Mutating a minibinder against a GH114 TIM-barrel domain-containing protein

The target is a glycoside-hydrolase family GH114 TIM-barrel domain-containing protein from Alphaproteobacteria, possibly just one domain of it.

Target sequence: MTTLETRRFVVISTAHVSETTAKRLDNTPPKDWPCLGGPYGEYGWFLYAHDENAGVWPDTIPDELFNVMTWSRRQGFDYILFDCDADQVADLPTFDW

Starting binder, 76 residues: MKRIGVHKDERNGRIYILIPGTSDKGFLVAVEVDVDEFSEEEIEEAIRIAIEVFREEAGEPLTEEEVEEIRRLLRQ

The two are predicted to dock like this:
């Protein structure tokens, strides 16, 4: 048995992710995402809140996603859980899709 | 029942157990467990940890149905 770590996630609506980004996450394996994370059942995704949008990945993190990550870190969370049935937050833009 | 999620990251040898709080909470309890393999022993230990961590962080216990759901998802 190995190292235990626990994290706090902020839970927000998938409406804060653009349609283009959402389709990209749904259609690529997590190892090929522009950020660390994985699927959350059929409800959305979980992502690490990166503090840097450098060109380390083949593509940079989409601006709206990086803005959510920055907002999340300001709220004190290292991870974001996007859930299609979760509440929207007023501080972030929403997207129709 | 809570919308519990699990993710087995085979590349890094890690299990994620994601347990959202109630609707008025702005946080989720996540347990990250590094594993050499996805054995029943390691899965049961991860479940035990998630139960204890959730109770401490959320201030309420997981139900037996929720625990069985975690087990079911991890054994897929």
């Amino acid at each position: 048995m190995t190292t235990l770590e626990t994290r706090r996630f902020v839970v927000i609506s998938t409406a804060h992710v653009s349609e283009t980004t959402a389709k990209r996450l749904d259609n690529t394996p997590p190892k090929d995402w522009p950020c660390l994370g994985g699927p959350y059942g059929e409800y959305g995704w979980f992502l690490y809140a990166h503090d840097e949008n450098a060109g380390v990945w083949p593509d940079t993190i989409p601006d709206e996603l990086f803005n959510v990550m920055t907002w999340s870190r300001r709220q004190g969370f290292d991870y974001i859980l996007f859930d299609c049935d979760a509440d929207q937050v007023a501080d972030l833009p929403t997207f129709d899709w | 029942m809570k919308r519990i999620g699990v993710h087995k990251d085979e590349r890094n040898g890690r299990i994620y157990i994601l347990i959202p709080g109630t609707s008025d909470k702005g946080f989720l309890v996540a347990v990250e467990v590094d594993v050499d393999e996805f054995s029943e022993e390691e899965i049961e230990e991860a479940i035990r940890i998630a139960i204890e961590v959730f109770r401490e962080e959320a201030g309420e216990p997981l139900t037996e149905e929720e625990v069985e759901e975690i087990r079911r998802l991890l054994r897929q």

The site comprises the target's N-terminal strand and a neighboring, largely aromatic surface that includes Y40, Y43, F46 and Y79. At the start, the binder's third strand pairs with the target strand, with binder L28, A30 and E32 making backbone hydrogen bonds to target F9, R7 and E5 respectively. All structures here, and every gain, loss or tie, are computational estimates rather than measurements. Mutations are always in the binder, and each variant is compared with the working design, the best one so far.

1. The V31→A/D34→K variant is predicted to bind more weakly than the working design. Binder V31 only grazes target E5, and D34 has slight contact with target T2 and T3. The variant cannot be placed reliably on the target, and those light contacts do not reveal whether the smaller strand residue or the reversed loop charge matters more.

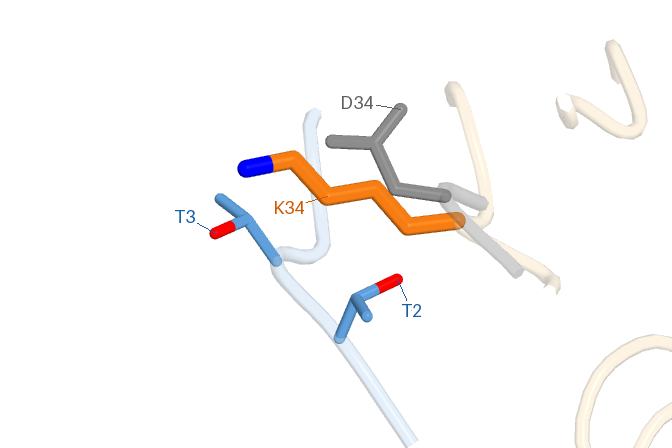
D34→K near target T2 and T3, overlaid on the earlier pose, with the old side chain gray, the new one orange and target residues blue. Here and below, any dashes link polar atoms that lie close in one sampled model; the text follows the consensus of the predictions, so the two can differ.

2. If the binder takes on V29→E/E42→D, its engagement is expected to be impaired. V29, in the pairing strand, brushes target R7, while helix residue E42 has no consistent partner. Glutamate near arginine sounds attractive, but no dependable pose emerges. Losing a strand-favoring valine may contribute, though the mutations are not separated.

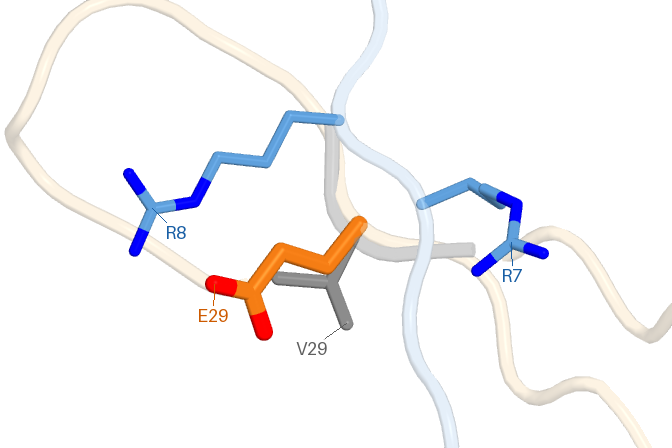
V29→E with target R7 and R8.

3. The L18→H/F27→L variant is modelled as binding less strongly than the working design. Binder L18 lies against target F9 and F46, whereas F27 only skims target R8, F9, V11 and F77. The variant's placement is uncertain. A polar histidine may suit that aromatic patch poorly, although both mutations could play a part.

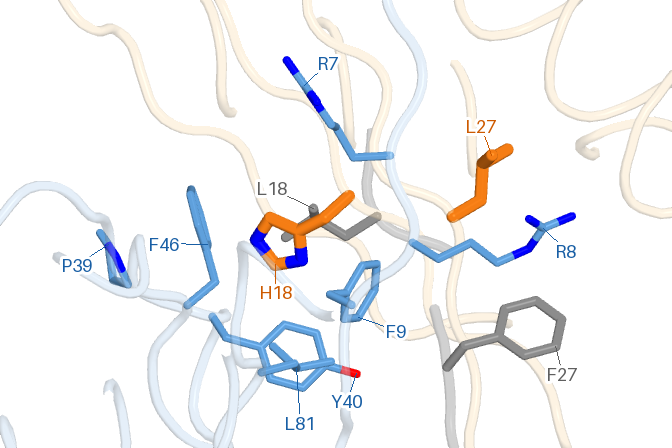
L18→H and F27→L with target residues including R8, F9 and F46.

4. The R3→Q variant is predicted to underperform the working design. Binder R3 forms salt bridges with target D83 and D85, rests against target Y43 and D85, and has a backbone hydrogen bond with target Y40. With this mutation alone, the pose becomes unreliable. Glutamine is shorter and neutral, so the acidic patch probably needs the charge and reach of arginine.

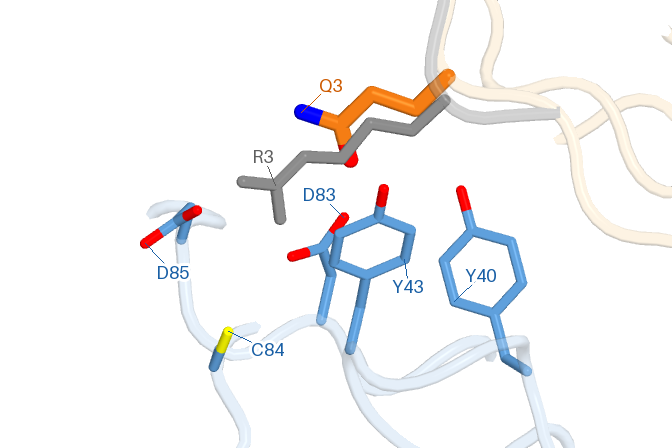
R3→Q overlaid on the earlier pose, with target Y40, Y43, D83 and D85.

5. The predicted effect of G26→A/E42→D is weaker binding. Binder G26 makes glancing contact with target F9, V10 and V11, and E42 has no regular contact. No convincing complex results. An added methyl group could crowd the strand, but E42→D also appears in variant 2, so glycine's role remains unresolved.

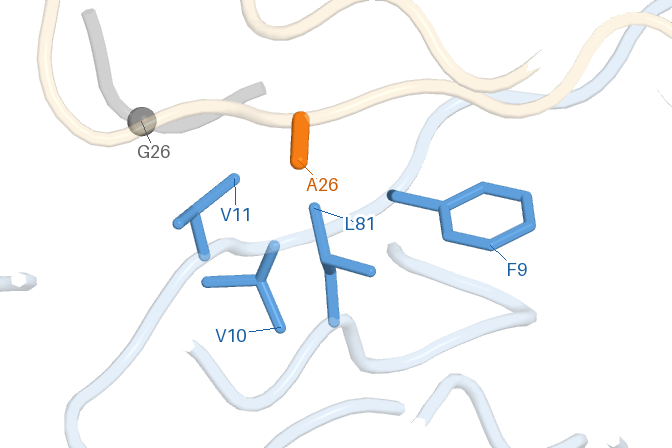
G26→A overlaid on the earlier pose, beside target F9, V10 and V11.

6. For F27→L/A30→I, predicted binding is higher, and the strand pairing slides by two residues. Position 30 trades its backbone bond to target R7 and packing on target F9 for both kinds of contact with target E5. Binder L28 switches its backbone bond from target F9 to R7 and leaves target L81, while binder G26 takes over pairing with F9. Binder E32 gives up its bond to target E5, a like-charged neighbor, and binder K25 settles against target F77. L27, like the phenylalanine before it, makes only light contact. Strand-favoring isoleucine may fit the new alignment better. Both mutations enter the working design.

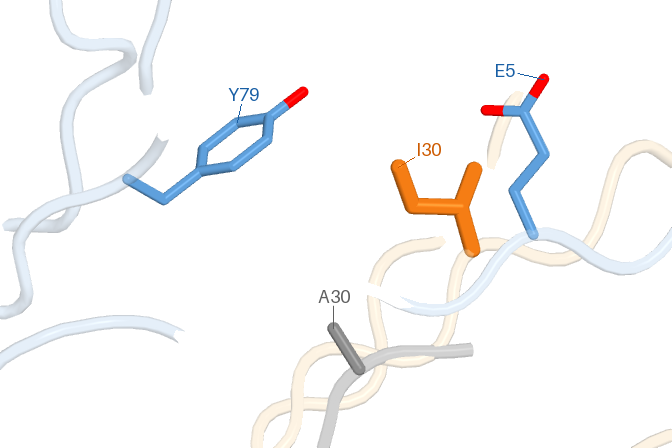
A30→I with target E5 and Y79, the old binder overlaid on the new pose.

7. The G5→N/Y16→F variant is expected to show weaker binding than the working design. N5 packs against target Y40, which glycine only grazed, and F16 keeps target F46 while adding Y79. Binder H7 moves off target F46 toward G37, and binder L28 picks up F46. The added contacts do not account for the decline, though disturbing H7 might.

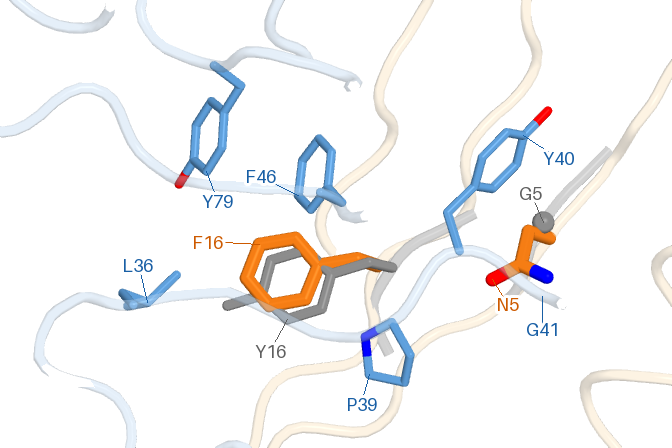
Y16→F and G5→N with target Y40, F46 and Y79 among the residues shown.

8. If the binder takes on L27→F, its engagement is predicted to be preserved. Either side chain only brushes target R7 and F9, with leucine also skimming target T6. Since this undoes half of variant 6 at no clear cost, A30→I probably supplies that gain. The working design keeps L27.

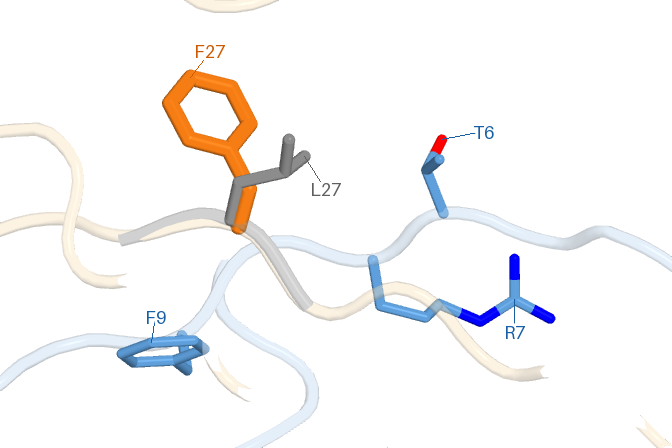
L27→F with target T6, R7 and F9.

9. The L28→R variant is modelled as binding far less strongly than the working design. Binder L28 pairs with the backbone of target R7 and nestles against target R7, F9 and Y79. The arginine variant has no trustworthy pose, plausibly because it puts a long, positive side chain in a hydrophobic spot beside another arginine.

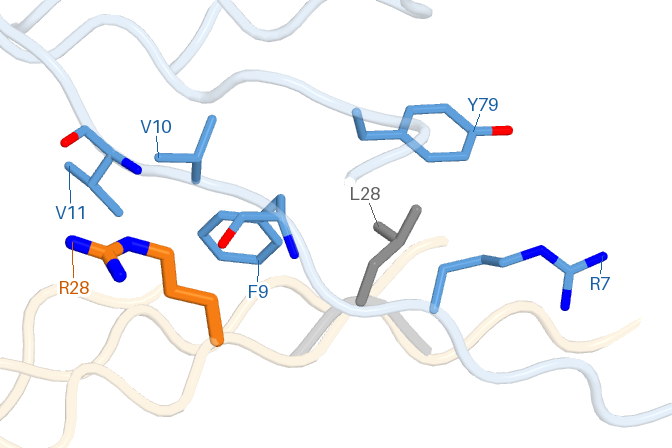
L28→R overlaid on the earlier pose, with target R7, F9 and Y79.

10. The D24→F/G26→P variant is expected to underperform the working design. Binder D24 and G26 make backbone bonds to target V11 and F9. Afterward the pose shifts, F24 has no lasting contact, and P26 lies against target L36. Binder L28 also loses its bond to target R7, binder K25 leaves target F77, and binder R3 stops packing on target D85. Proline lacks a backbone NH, so it could well disrupt the pairing, though it is not tested alone.

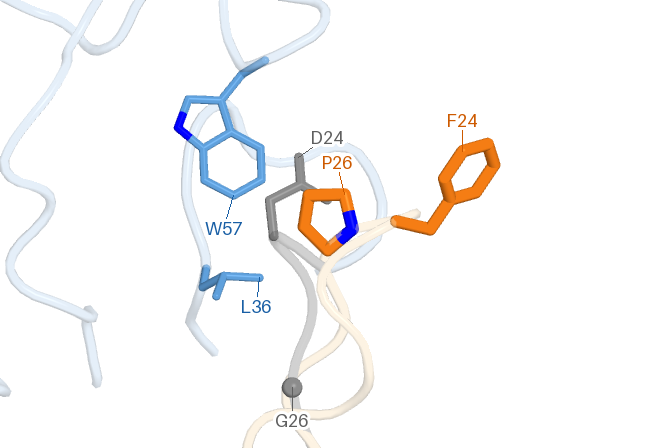
G26→P and D24→F with target L36 and W57, the old binder overlaid on the new pose.

11. The predicted effect of K25→G is that binding gets stronger. Binder K25 packs against target F77 but brings its positive charge close to target R8. Glycine gives up that packing and merely grazes target F9 and V11. Relief of repulsion, perhaps with extra loop flexibility, seems to outweigh the lost contact. G25 joins the working design.

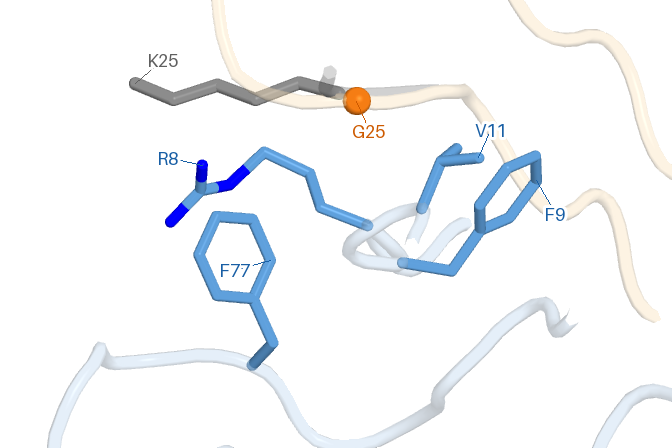
K25→G with target R8, F9, V11 and F77.

12. For I49→L, computed binding is much lower. Both isomers pack against target L4 from the binder's helix, and binder V53 even gains contact with that leucine. The contacts do not explain so large a drop. Isoleucine's branching may matter for how the helix fits.

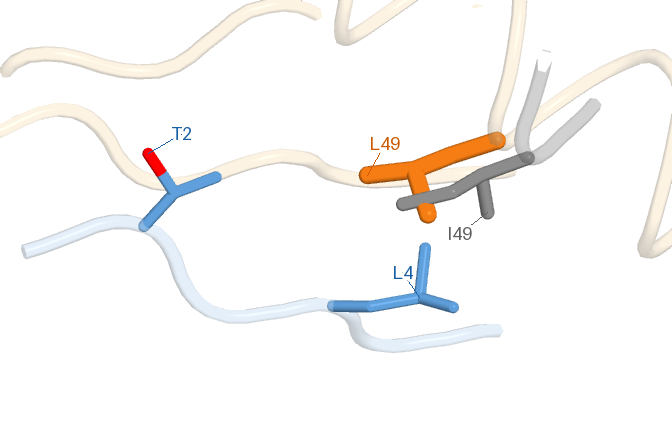
I49→L with target T2 and L4, the old binder overlaid on the new pose.

13. The I4→V/S23→E variant is expected to bind on par with the working design. Position 4 loses a faint contact with target Y40, and position 23 has no consistent partner before or after. Binder R11 gains a hydrogen bond to the backbone of target K31, while binder H7 loses packing on target P39. Both mutated loop positions appear peripheral, and the variant is not carried forward.

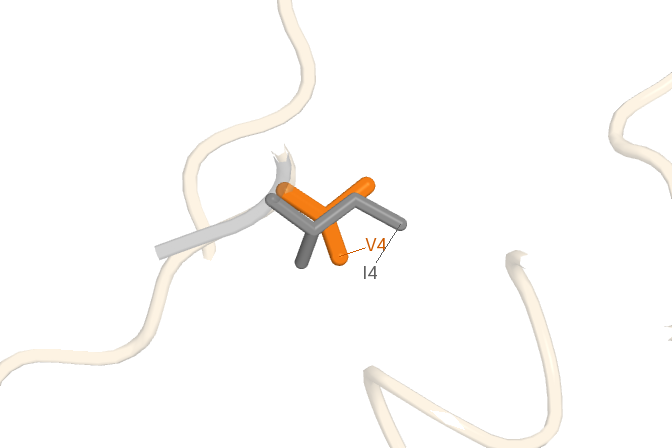
I4→V, with no target residue close enough to be drawn.

14. If the binder takes on D24→L/V33→T, its engagement is predicted to be impaired. In the current pose, binder D24 forms a salt bridge with target R8, which leucine replaces with simple packing. Position 33 stays in light contact with target T2 and now also brushes target M1. The lost charge pair is a plausible cause, but a more polar residue at 33 could contribute.

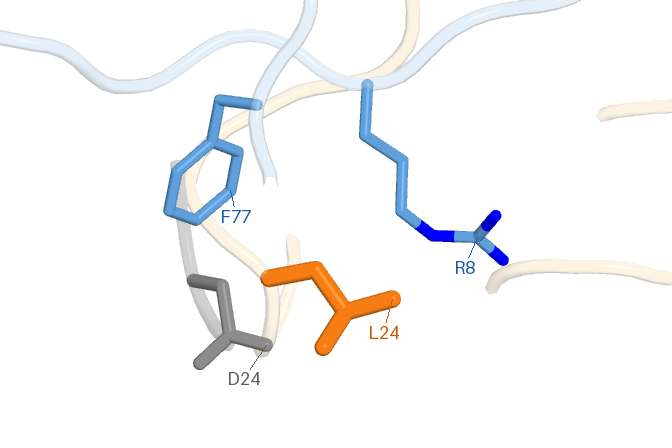
D24→L with target R8 and F77.

15. The Y16→Q/V53→Y variant is modelled as binding far less strongly than the working design. Binder Y16 rests against target F46, and V53 only skims target T6. The variant cannot be positioned with confidence. Removing an aromatic contact and forcing a bulky ring into a valine site are both possible explanations.

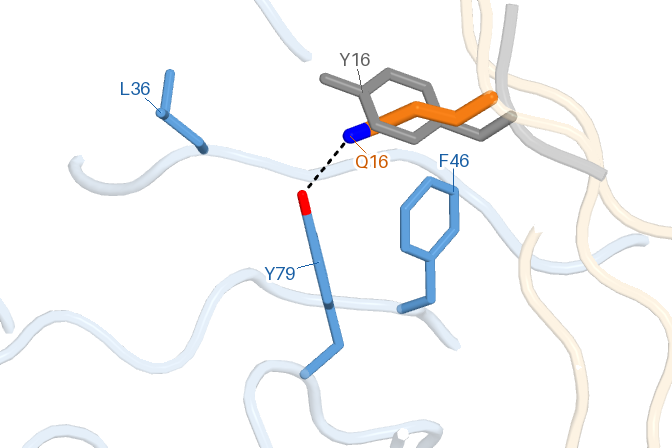
Y16→Q with target L36, F46 and Y79.

16. The L28→W/D34→T variant is predicted to underperform the working design by a wide margin. Binder L28 occupies the spot formed by target R7, F9 and Y79, whereas D34 just grazes target M1. No reliable pose remains. D34→T may contribute, but together with variant 9 this suggests that position 28 has little room for larger side chains, charged or not.

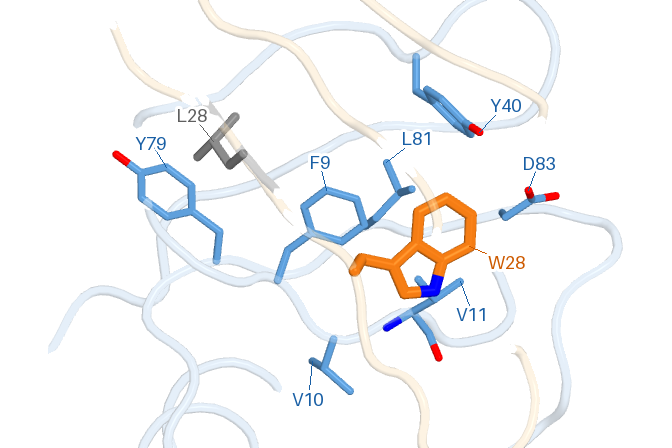
L28→W overlaid on the earlier pose, with target residues including F9, Y79 and L81.

17. The predicted effect of S23→E/E42→I is stronger binding. Position 23 still lacks a regular partner. Binder E42 both hydrogen-bonds to and packs against target T2; isoleucine keeps only the packing, and binder V33 now packs there too. A snugger nonpolar surface around T2 may be the benefit. S23→E is part of neutral variant 13, which points toward E42→I without isolating it. Both are kept.

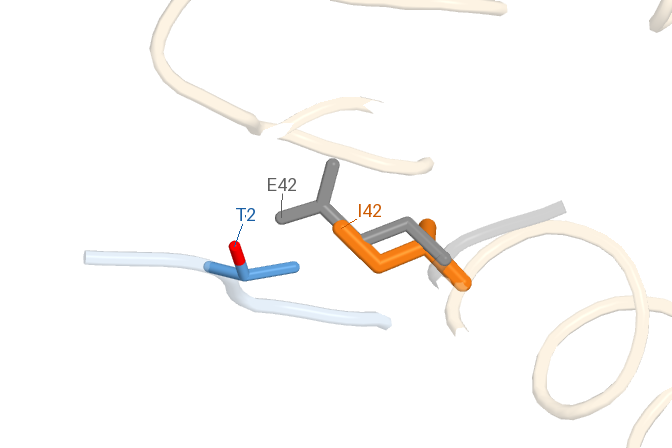
E42→I with target T2.

Variant 17 is the best design overall. It carries S23→E/K25→G/F27→L/A30→I/E42→I and is predicted to bind far better than the start, with a confidently modelled interface.

Final binder: MKRIGVHKDERNGRIYILIPGTEDGGLLVIVEVDVDEFSEEIIEEAIRIAIEVFREEAGEPLTEEEVEEIRRLLRQ

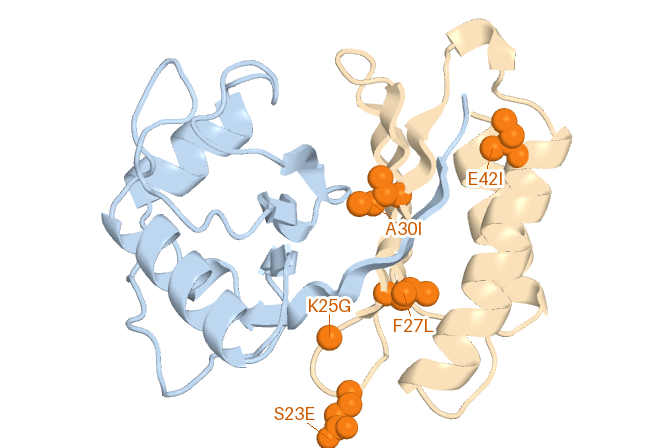
The final complex, with the target pale blue, the binder pale orange and side chains that differ from the start as orange spheres.

For this target, the predictions favor an extended backbone pairing, with binder D24, G26, L28, I30 and E32 matched to target V11, F9, R7, E5 and T3. They favor a medium-sized hydrophobic side chain at 28, against target R7, F9 and Y79, and isoleucine at 30, against target E5 and Y79. On the helix, isoleucine at 49 suits target L4, and isoleucine at 42 probably suits target T2. Binder R3 supplies the positive charge for target D83 and D85. With less direct evidence, the models also support an aromatic at 16 and leucine at 18 near target F46, and an acid at 24 near target R8.

Position 27 accepts leucine or phenylalanine, and 4 and 23 appear tolerant. The predictions argue against lysine at 25 beside target R8, proline in the pairing strand, charge or extra bulk at 28, and even the conservative swap to leucine at 49.